# A nanobody on the helices of dihydrolipoyl dehydrogenase

The surface this nanobody covers is mostly helical: nonpolar side chains bordered by charged ones, with a short tail at the chain's end. It belongs to a Bacillales dihydrolipoyl dehydrogenase, of which the sequence shown may be one domain. Nothing here is measured; every structure and effect on binding is predicted.

Target sequence: MGGENMANDTKDIIVAILKYLEDSLDEERIDFNKVNPEALGISAPKHSRILSMMIEEGYIDGLRKIPTLGTTYSGYKALEPRITLKGIDYLEANKPTAKVYTILKEIKEWIPGY

Starting binder: EVQLVESGGGLVQPGGSLRLSCAASGFTSLINFMGWFRQAPGQEREFVALIAPLYGLTDYSDSARGRFTISRDNAKNTVYLQMNSLKPEDTGVYFCAAVEINRSDPRIFELYWGQGTQVTVSS

A model of the two together, with the target as the first chain:
Amino acid sequence: MGGENMANDTKDIIVAILKYLEDSLDEERIDFNKVNPEALGISAPKHSRILSMMIEEGYIDGLRKIPTLGTTYSGYKALEPRITLKGIDYLEANKPTAKVYTILKEIKEWIPGY
Amino acid sequence: EVQLVESGGGLVQPGGSLRLSCAASGFTSLINFMGWFRQAPGQEREFVALIAPLYGLTDYSDSARGRFTISRDNAKNTVYLQMNSLKPEDTGVYFCAAVEINRSDPRIFELYWGQGTQVTVSS
């Protein structure tokens, strides 16, 4: 029971994007491809909708919405992607999900010497 | 290919501090657990600390808890172990470890080890 894909929980994805951007505050250029759909293991529509939610809540900034035809979700171009103070508050207030604990338990049983 | 490179080991007096670093490269995603194990002379390799991907959940051995702090910088793919109040029994080779979770099947784990860095706590 390797737990349902931890990377696909919406809250876990939000936290991952926020953590990456917080860790990147010292970087001159931020490579947003490090948190693209492929890196996070989620579909492009889900990724876009999560970005929309985060922008609407004021957790992140520095992205430009790109109008798209024939879809029900937006495209985004990362110009100067950054976490906001509200995003930092969200990151600090959120705890790991039960899925992360389940995976940790499986890892503990699997690695010799743990 | 995944590579883990440790640094920061050395000789230190009891009560002293060291900070180990492990720079990782070649991972295909940010979804990996990273941590530290150690091996003292004549002993089997033992767990020290582990940090979850993405949101900082940590686990420590009983001997490390309260003295050691694991942290990670995801932008640099680097994990750190701050070791304070070091004791002679902390002496050993410290290995960085990483567990990458397969993106297609999360029941499949890949385990990677660094070469190790020596920590010696002695008068």

Numbering is sequential along each chain and follows no antibody scheme. Each step makes substitutions in the binder and is compared with the working design, the best variant so far.

## The binding loops and the edge of the site

Do p.Leu30Phe, p.Val99Met and p.Arg107Gln compromise binding relative to the starting design? Yes, predicted binding falls, and they are dropped. Binder Val99 originally rests against target Ile107 and Trp110, while binder Leu30 grazes target Ala39 and binder Arg107 has no regular partner. The variant cannot be placed reliably, so crowding by the larger side chains is only a possibility.

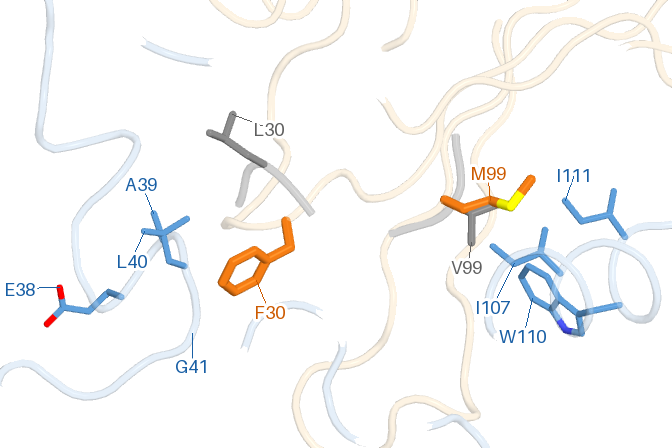
Substitutions p.Leu30Phe and p.Val99Met on the earlier pose near target Ala39, Ile107 and Trp110, with old side chains gray, new ones orange and target residues blue. Each close-up shows one of several predicted models, with close polar atoms joined by dashes; only those that persist from model to model count as bonds in the text.

Are p.Ser29Val, p.Ala52Asp and p.Asp105Leu tolerated without loss of affinity? Yes, and predicted affinity even improves greatly, making this the working design. In CDR2, Asp52 meets target Val100 more fully than alanine does. In CDR3, Leu105 reaches target Gly3, where aspartate has no lasting contact. Binder position 29 stays unengaged. Closer packing may explain the gain, but no single substitution can be credited.

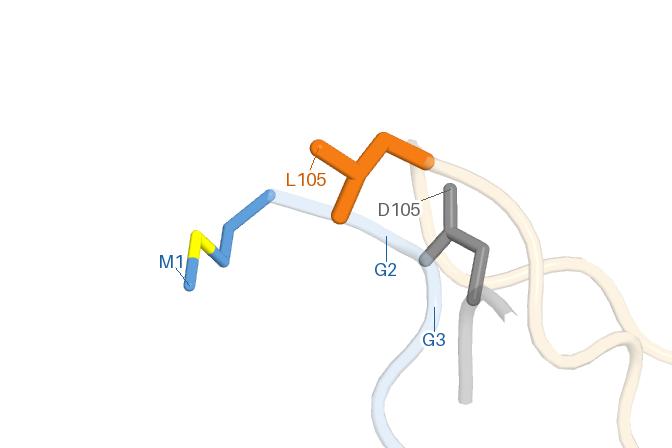
Substitution p.Asp105Leu near target Met1, Gly2 and Gly3, with the old binder laid onto the new pose.

Does p.Glu100Arg make this nanobody a weaker binder? Yes, it is predicted to be weaker, and the working design stands. Glu100 in CDR3 has no stable partner, and arginine only brushes target Glu38. Binder Arg103 gains a salt bridge to target Asp12 while binder Tyr55 loses its hydrogen bond to that residue, suggesting an unfavorable rearrangement in this setting.

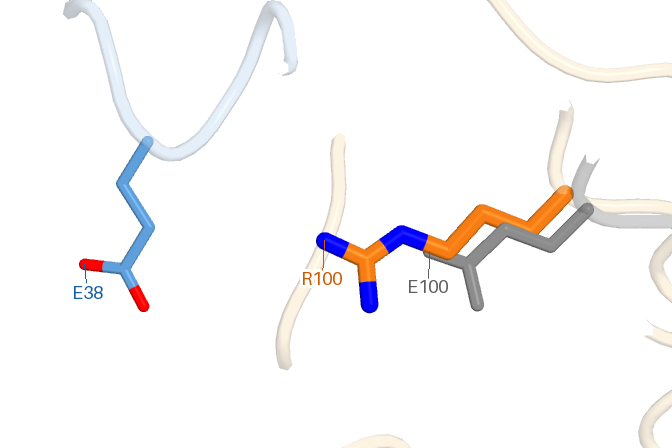
Substitution p.Glu100Arg beside target Glu38.

## CDR side chains along the helices

True or false: p.Leu54Asp, p.Leu105Asp and p.Phe109Ile would cost the binder some binding. True; the predicted loss is large, and they are discarded. In the working design, Leu54 lies against target Met6, Asp12 and Ala16, binder Leu105 meets target Gly3, and binder Phe109 covers target Glu106, Ile107 and Trp110. No dependable pose emerges, but charge repulsion near Asp12 and removal of the aromatic ring are plausible costs.

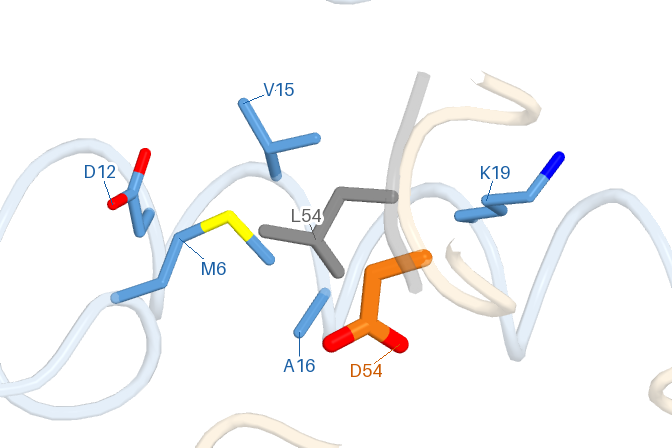
Substitution p.Leu54Asp on the earlier pose, near target Met6, Asp12 and Ala16.

How would you describe the impact of p.Leu54Asp, p.Ser104Arg and p.Leu111Val on binding? Strongly negative, by prediction, so none is kept. Binder Ser104 has no consistent contact to lose, but binder Leu111 sits against target Trp110 and Ile111, which the shorter valine might not reach. The variant's placement is uncertain. Aspartate at binder position 54 is again suspect, though it is not tested alone.

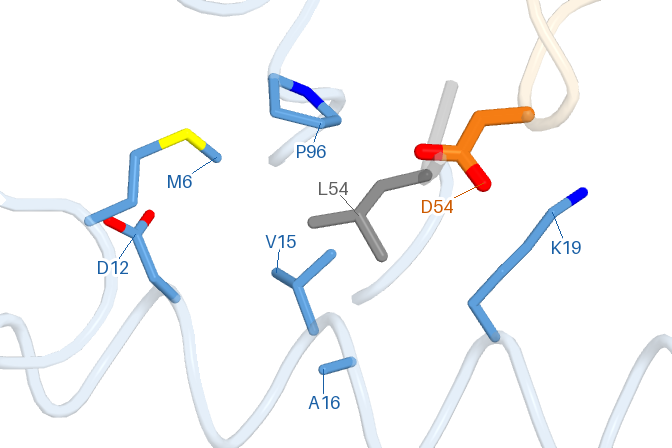
Substitution p.Leu54Asp with target Asp12, Val15, Ala16 and Pro96.

Suppose p.Arg107Tyr and p.Phe109Tyr were introduced. What would happen to binding? It is expected to weaken, so both are left out. Binder position 107 trades a salt bridge with target Glu106 for hydrogen bonds to target Asp9 and Lys99. Binder Tyr109 hydrogen-bonds to target Glu106 and keeps Trp110, but leaves target Ile107 for Ile103. The new polar bonds apparently fail to repay the lost charge pairing and packing.

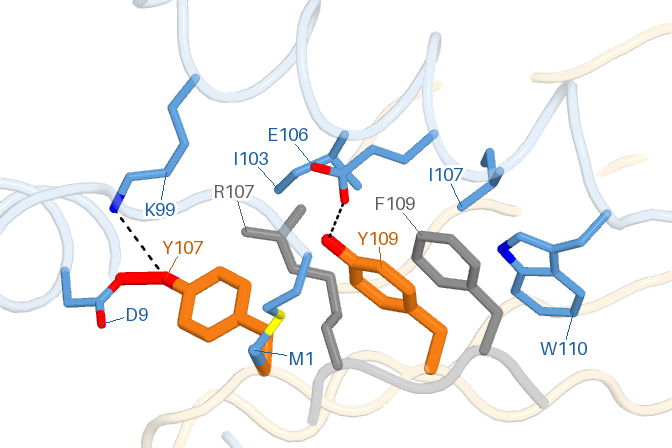
Substitutions p.Phe109Tyr and p.Arg107Tyr among target Asp9, Lys99, Glu106 and Trp110.

Do p.Leu30Gln, p.Leu57Val and p.Leu111Phe compromise binding relative to the working design? Yes, modelled binding declines, and the leucines stay. Binder Gln30 loses leucine's contact with target Ala16, and binder Phe111 holds target Trp110 but not Ile111. Binder Val57 adds target Pro96 and Val100 to its neighbors, yet hydrogen bonds to the target's tail at Gly113 and Tyr114 disappear. A local gain can accompany an overall loss.

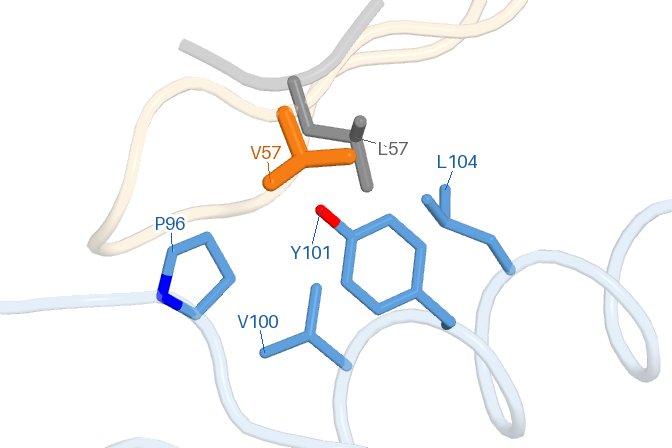
Substitution p.Leu57Val with target Pro96, Val100, Tyr101 and Leu104.

Are p.Leu30Met and p.Ile101Leu tolerated without loss of affinity? No, computed affinity drops, and neither is retained. Binder Met30 keeps target Ala16 and extends to Tyr20, while binder position 101 skims target Ile103 with either side chain. These contacts do not explain the decline.

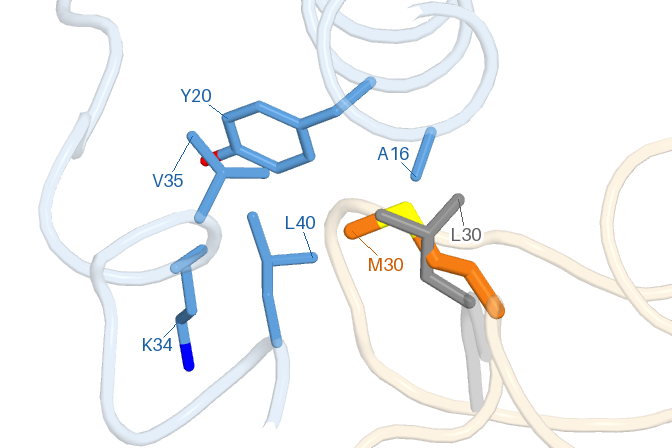
Substitution p.Leu30Met near target Ala16, Tyr20 and Leu40.

Do p.Leu57His and p.Leu105Pro make this nanobody a weaker binder? Yes, far weaker in the prediction, so the working design is unchanged. Binder His57 gives up leucine's contacts with target Tyr101 and Leu104, binder Pro105 leaves target Gly3, and the nanobody sits differently. Histidine may be too polar for that patch, and proline may restrict CDR3.

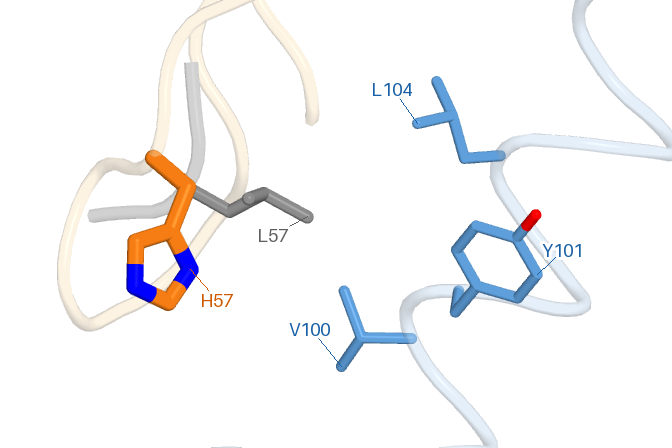
Substitution p.Leu57His beside target Val100, Tyr101 and Leu104.

True or false: p.Arg103Ser and p.Leu111Asp would cost the binder some binding. True; predicted binding falls sharply, and both are rejected. Beforehand, binder Arg103 touches target Gly41, and binder Leu111 nestles against target Trp110 and Ile111. No trustworthy pose results, but burying aspartate against those nonpolar side chains would probably be costly, since its charge must shed water.

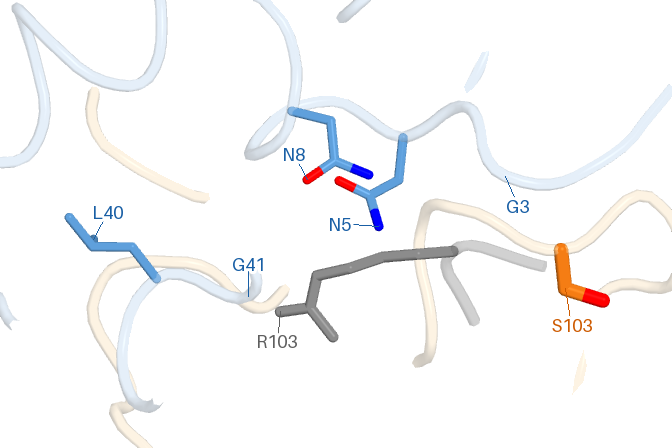
Substitution p.Arg103Ser on the earlier pose, near target Asn8, Leu40 and Gly41.

## In and around CDR1 and CDR2

How would you describe the impact of p.Asn32Ala and p.Pro53Gly on binding? Positive, by prediction, and both join the working design. Neither new residue holds a target contact, and binder Pro53's contact with target Met6 is gone. However, binder Thr28 gains a backbone hydrogen bond to target Ala39 and leans on Leu40, while binder Leu30 reaches target Lys19. The benefit may be indirect, with smaller residues letting the loops settle.

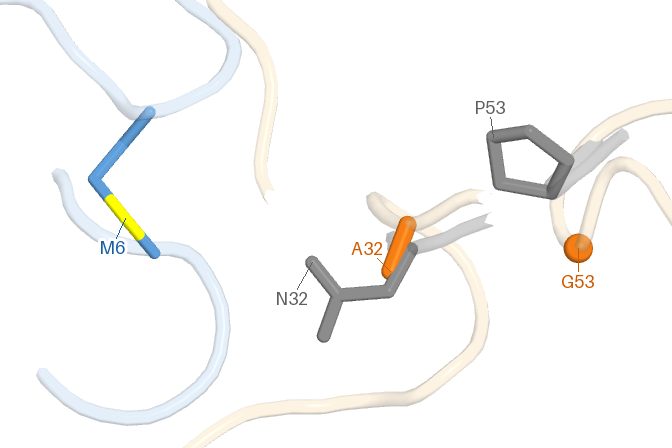
Substitutions p.Pro53Gly and p.Asn32Ala with target Met6.

Suppose p.Tyr55Pro and p.Leu57Arg were introduced. What would happen to binding? It is expected to weaken severely, so neither is adopted. Binder Tyr55 hydrogen-bonds to target Asp12 and fits among Val15, Lys95, Pro96 and Val100, while binder Leu57 covers target Val100 and Tyr101. The variant has no reliable placement. Removing the ring and hydroxyl, and adding charge over a nonpolar patch, could each contribute.

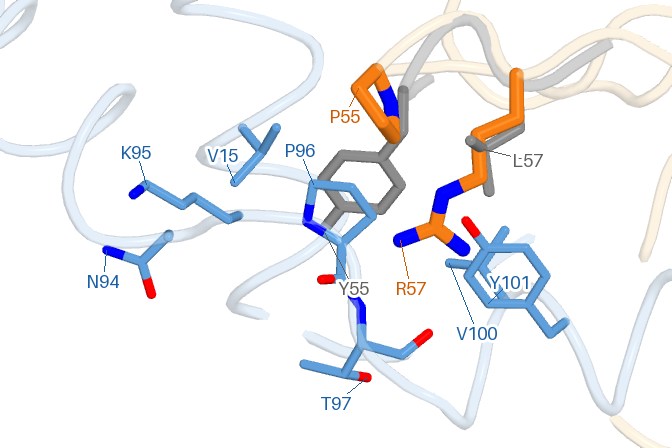
Substitutions p.Tyr55Pro and p.Leu57Arg on the earlier pose, near target Val15, Pro96, Val100 and Tyr101.

Do p.Leu54Glu, p.Ile101Val and p.Phe109Leu compromise binding relative to the working design? Yes, predicted binding suffers heavily, and they are set aside. Binder Leu54 lies on target Asp12, Val15 and Ala16, where another acid seems a poor match. Binder Ile101 and Phe109 cover the target helix from Ile103 to Trp110, and smaller replacements may leave gaps. Without a credible pose, these remain inferences.

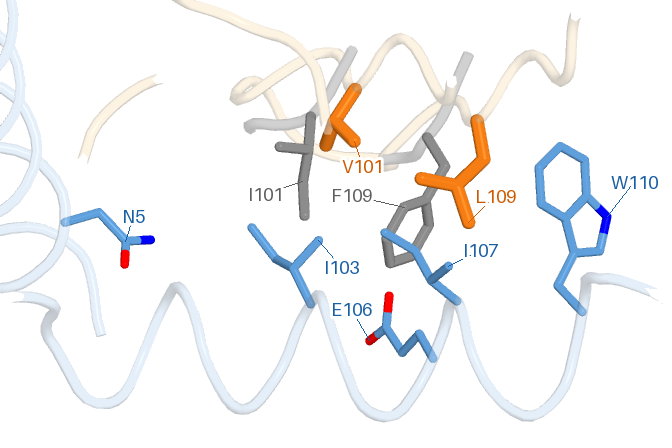
Substitutions p.Phe109Leu and p.Ile101Val with target Ile103, Ile107 and Trp110.

Is p.Ile31Val tolerated without loss of affinity? Yes, predicted affinity is about unchanged, and the working design keeps isoleucine. Both side chains at this CDR1 position contact target Leu40, so the extra methyl group appears to add little.

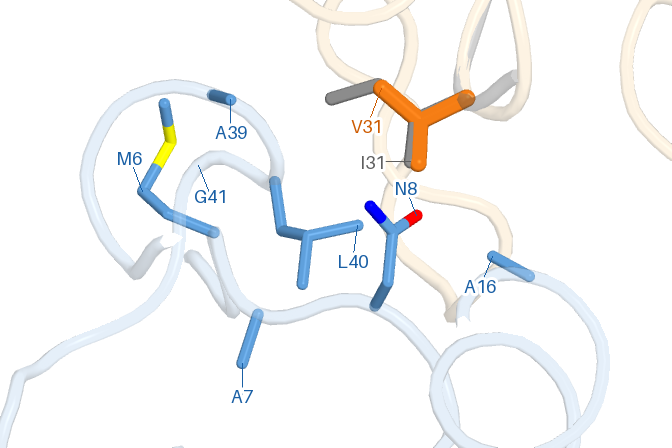
Substitution p.Ile31Val near target Ala7, Ala39 and Leu40.

## The rim and the flanks of CDR2

Does p.Glu100Arg make the present working design a weaker binder? No, a stronger one by prediction, and it is carried forward. Arginine lightly touches target Met6 and Gly41, where glutamate has no fixed partner. Binder Ser104 gains a hydrogen bond to target Asp9, binder Glu110 meets target Met6, and this time binder Tyr55 keeps its bond to target Asp12. Only p.Asn32Ala and p.Pro53Gly separate this step from the earlier attempt, so the effect appears to depend on neighboring loops.

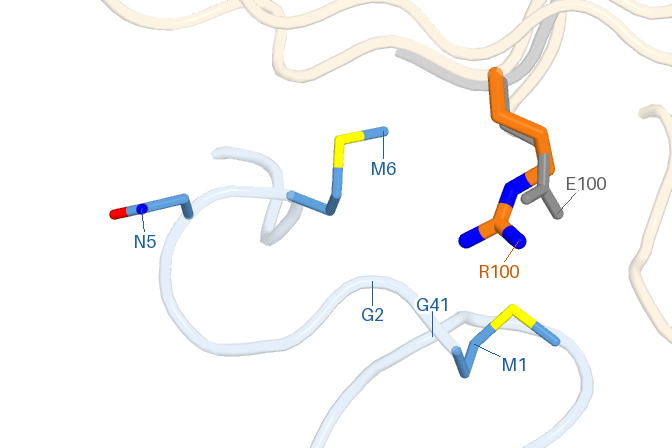
Substitution p.Glu100Arg near target Asn5, Met6 and Gly41.

True or false: p.Asp52Thr and p.Leu54Tyr would cost the binder some binding. True; the computed loss is large, and both are dropped. Binder position 52 still meets target Val100, but binder Tyr54 retains only target Val15, losing Asp12 and Ala16. Binder Phe33 and Leu57 also part from target Val100. The bulky ring or the branched threonine may disturb how CDR2 sits.

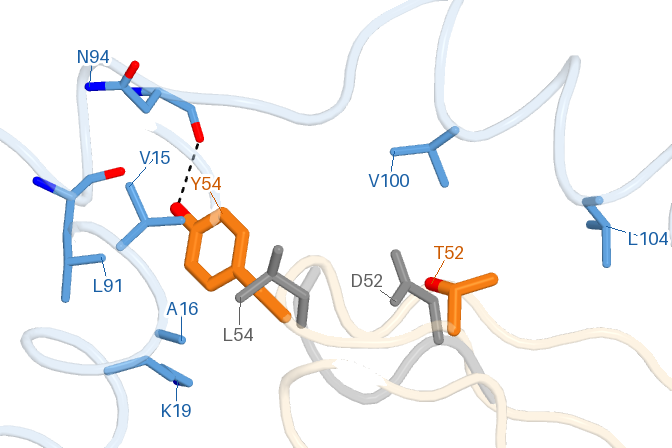
Substitutions p.Leu54Tyr and p.Asp52Thr with target Val15, Ala16 and Val100.

How would you describe the impact of p.Phe27Met and p.Asp59Gly on binding? Negative, by prediction, so the working design stands. Binder position 27 grazes target Ala39 either way. Glycine removes binder Asp59's salt bridge to target Lys108 and hydrogen bond to Tyr114, and binder Phe47 loses its backbone bond to target Gly113. The missing aspartate is the likelier cause, though it is not isolated.

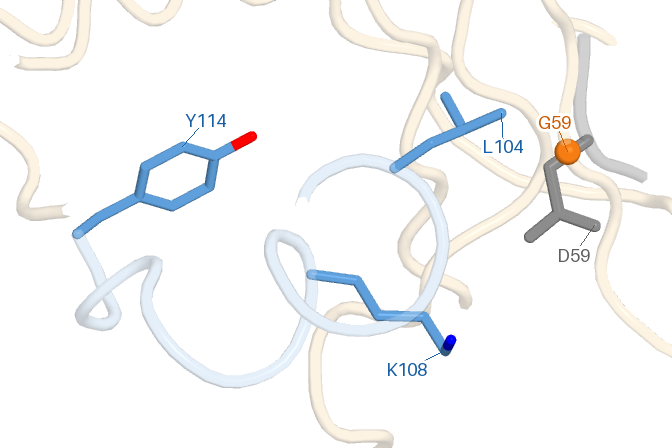
Substitution p.Asp59Gly beside target Leu104, Lys108 and Tyr114.

## The whole interface

The best design in the series carries p.Ser29Val, p.Asn32Ala, p.Ala52Asp, p.Pro53Gly, p.Glu100Arg and p.Asp105Leu. It is predicted to bind far better than the start, with a confidently modelled interface.

Final binder: EVQLVESGGGLVQPGGSLRLSCAASGFTVLIAFMGWFRQAPGQEREFVALIDGLYGLTDYSDSARGRFTISRDNAKNTVYLQMNSLKPEDTGVYFCAAVRINRSLPRIFELYWGQGTQVTVSS

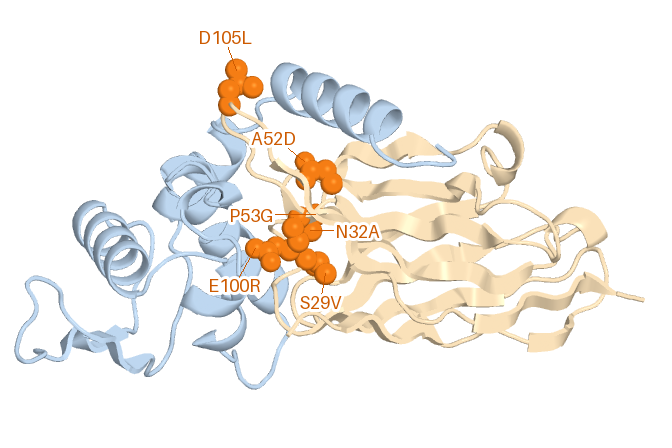
The final complex, with the target pale blue, the binder pale orange and side chains that differ from the start as orange spheres.

The predictions favor nonpolar cover for the target helix running from Val100 to Trp110, supplied by binder Phe33, Leu57, Val99, Ile101, Phe109 and Leu111. Against target Asp12 and Val15, they favor leucine at binder position 54 and a hydrogen-bonding tyrosine at 55.

Polar contacts border this core. Binder Asp59 pairs with target Lys108 and Tyr114, binder Arg107 pairs with target Glu106, and the backbones of binder Thr28 and Phe47 bond to target Ala39 and Gly113, respectively. Binder Val29, Asp52 and Leu105 are favored as a group, as are the small Ala32 and Gly53, and Arg100 helps only with that pair present. Binder position 31 accepts isoleucine or valine.

Although the evidence comes from combined substitutions, the predictions argue against acids at binder positions 54 and 111, a bulky ring at 54, histidine or arginine at 57, and replacing Tyr55, Asp59 or Phe109. They favor new contacts that leave the nonpolar core and its polar anchors in place.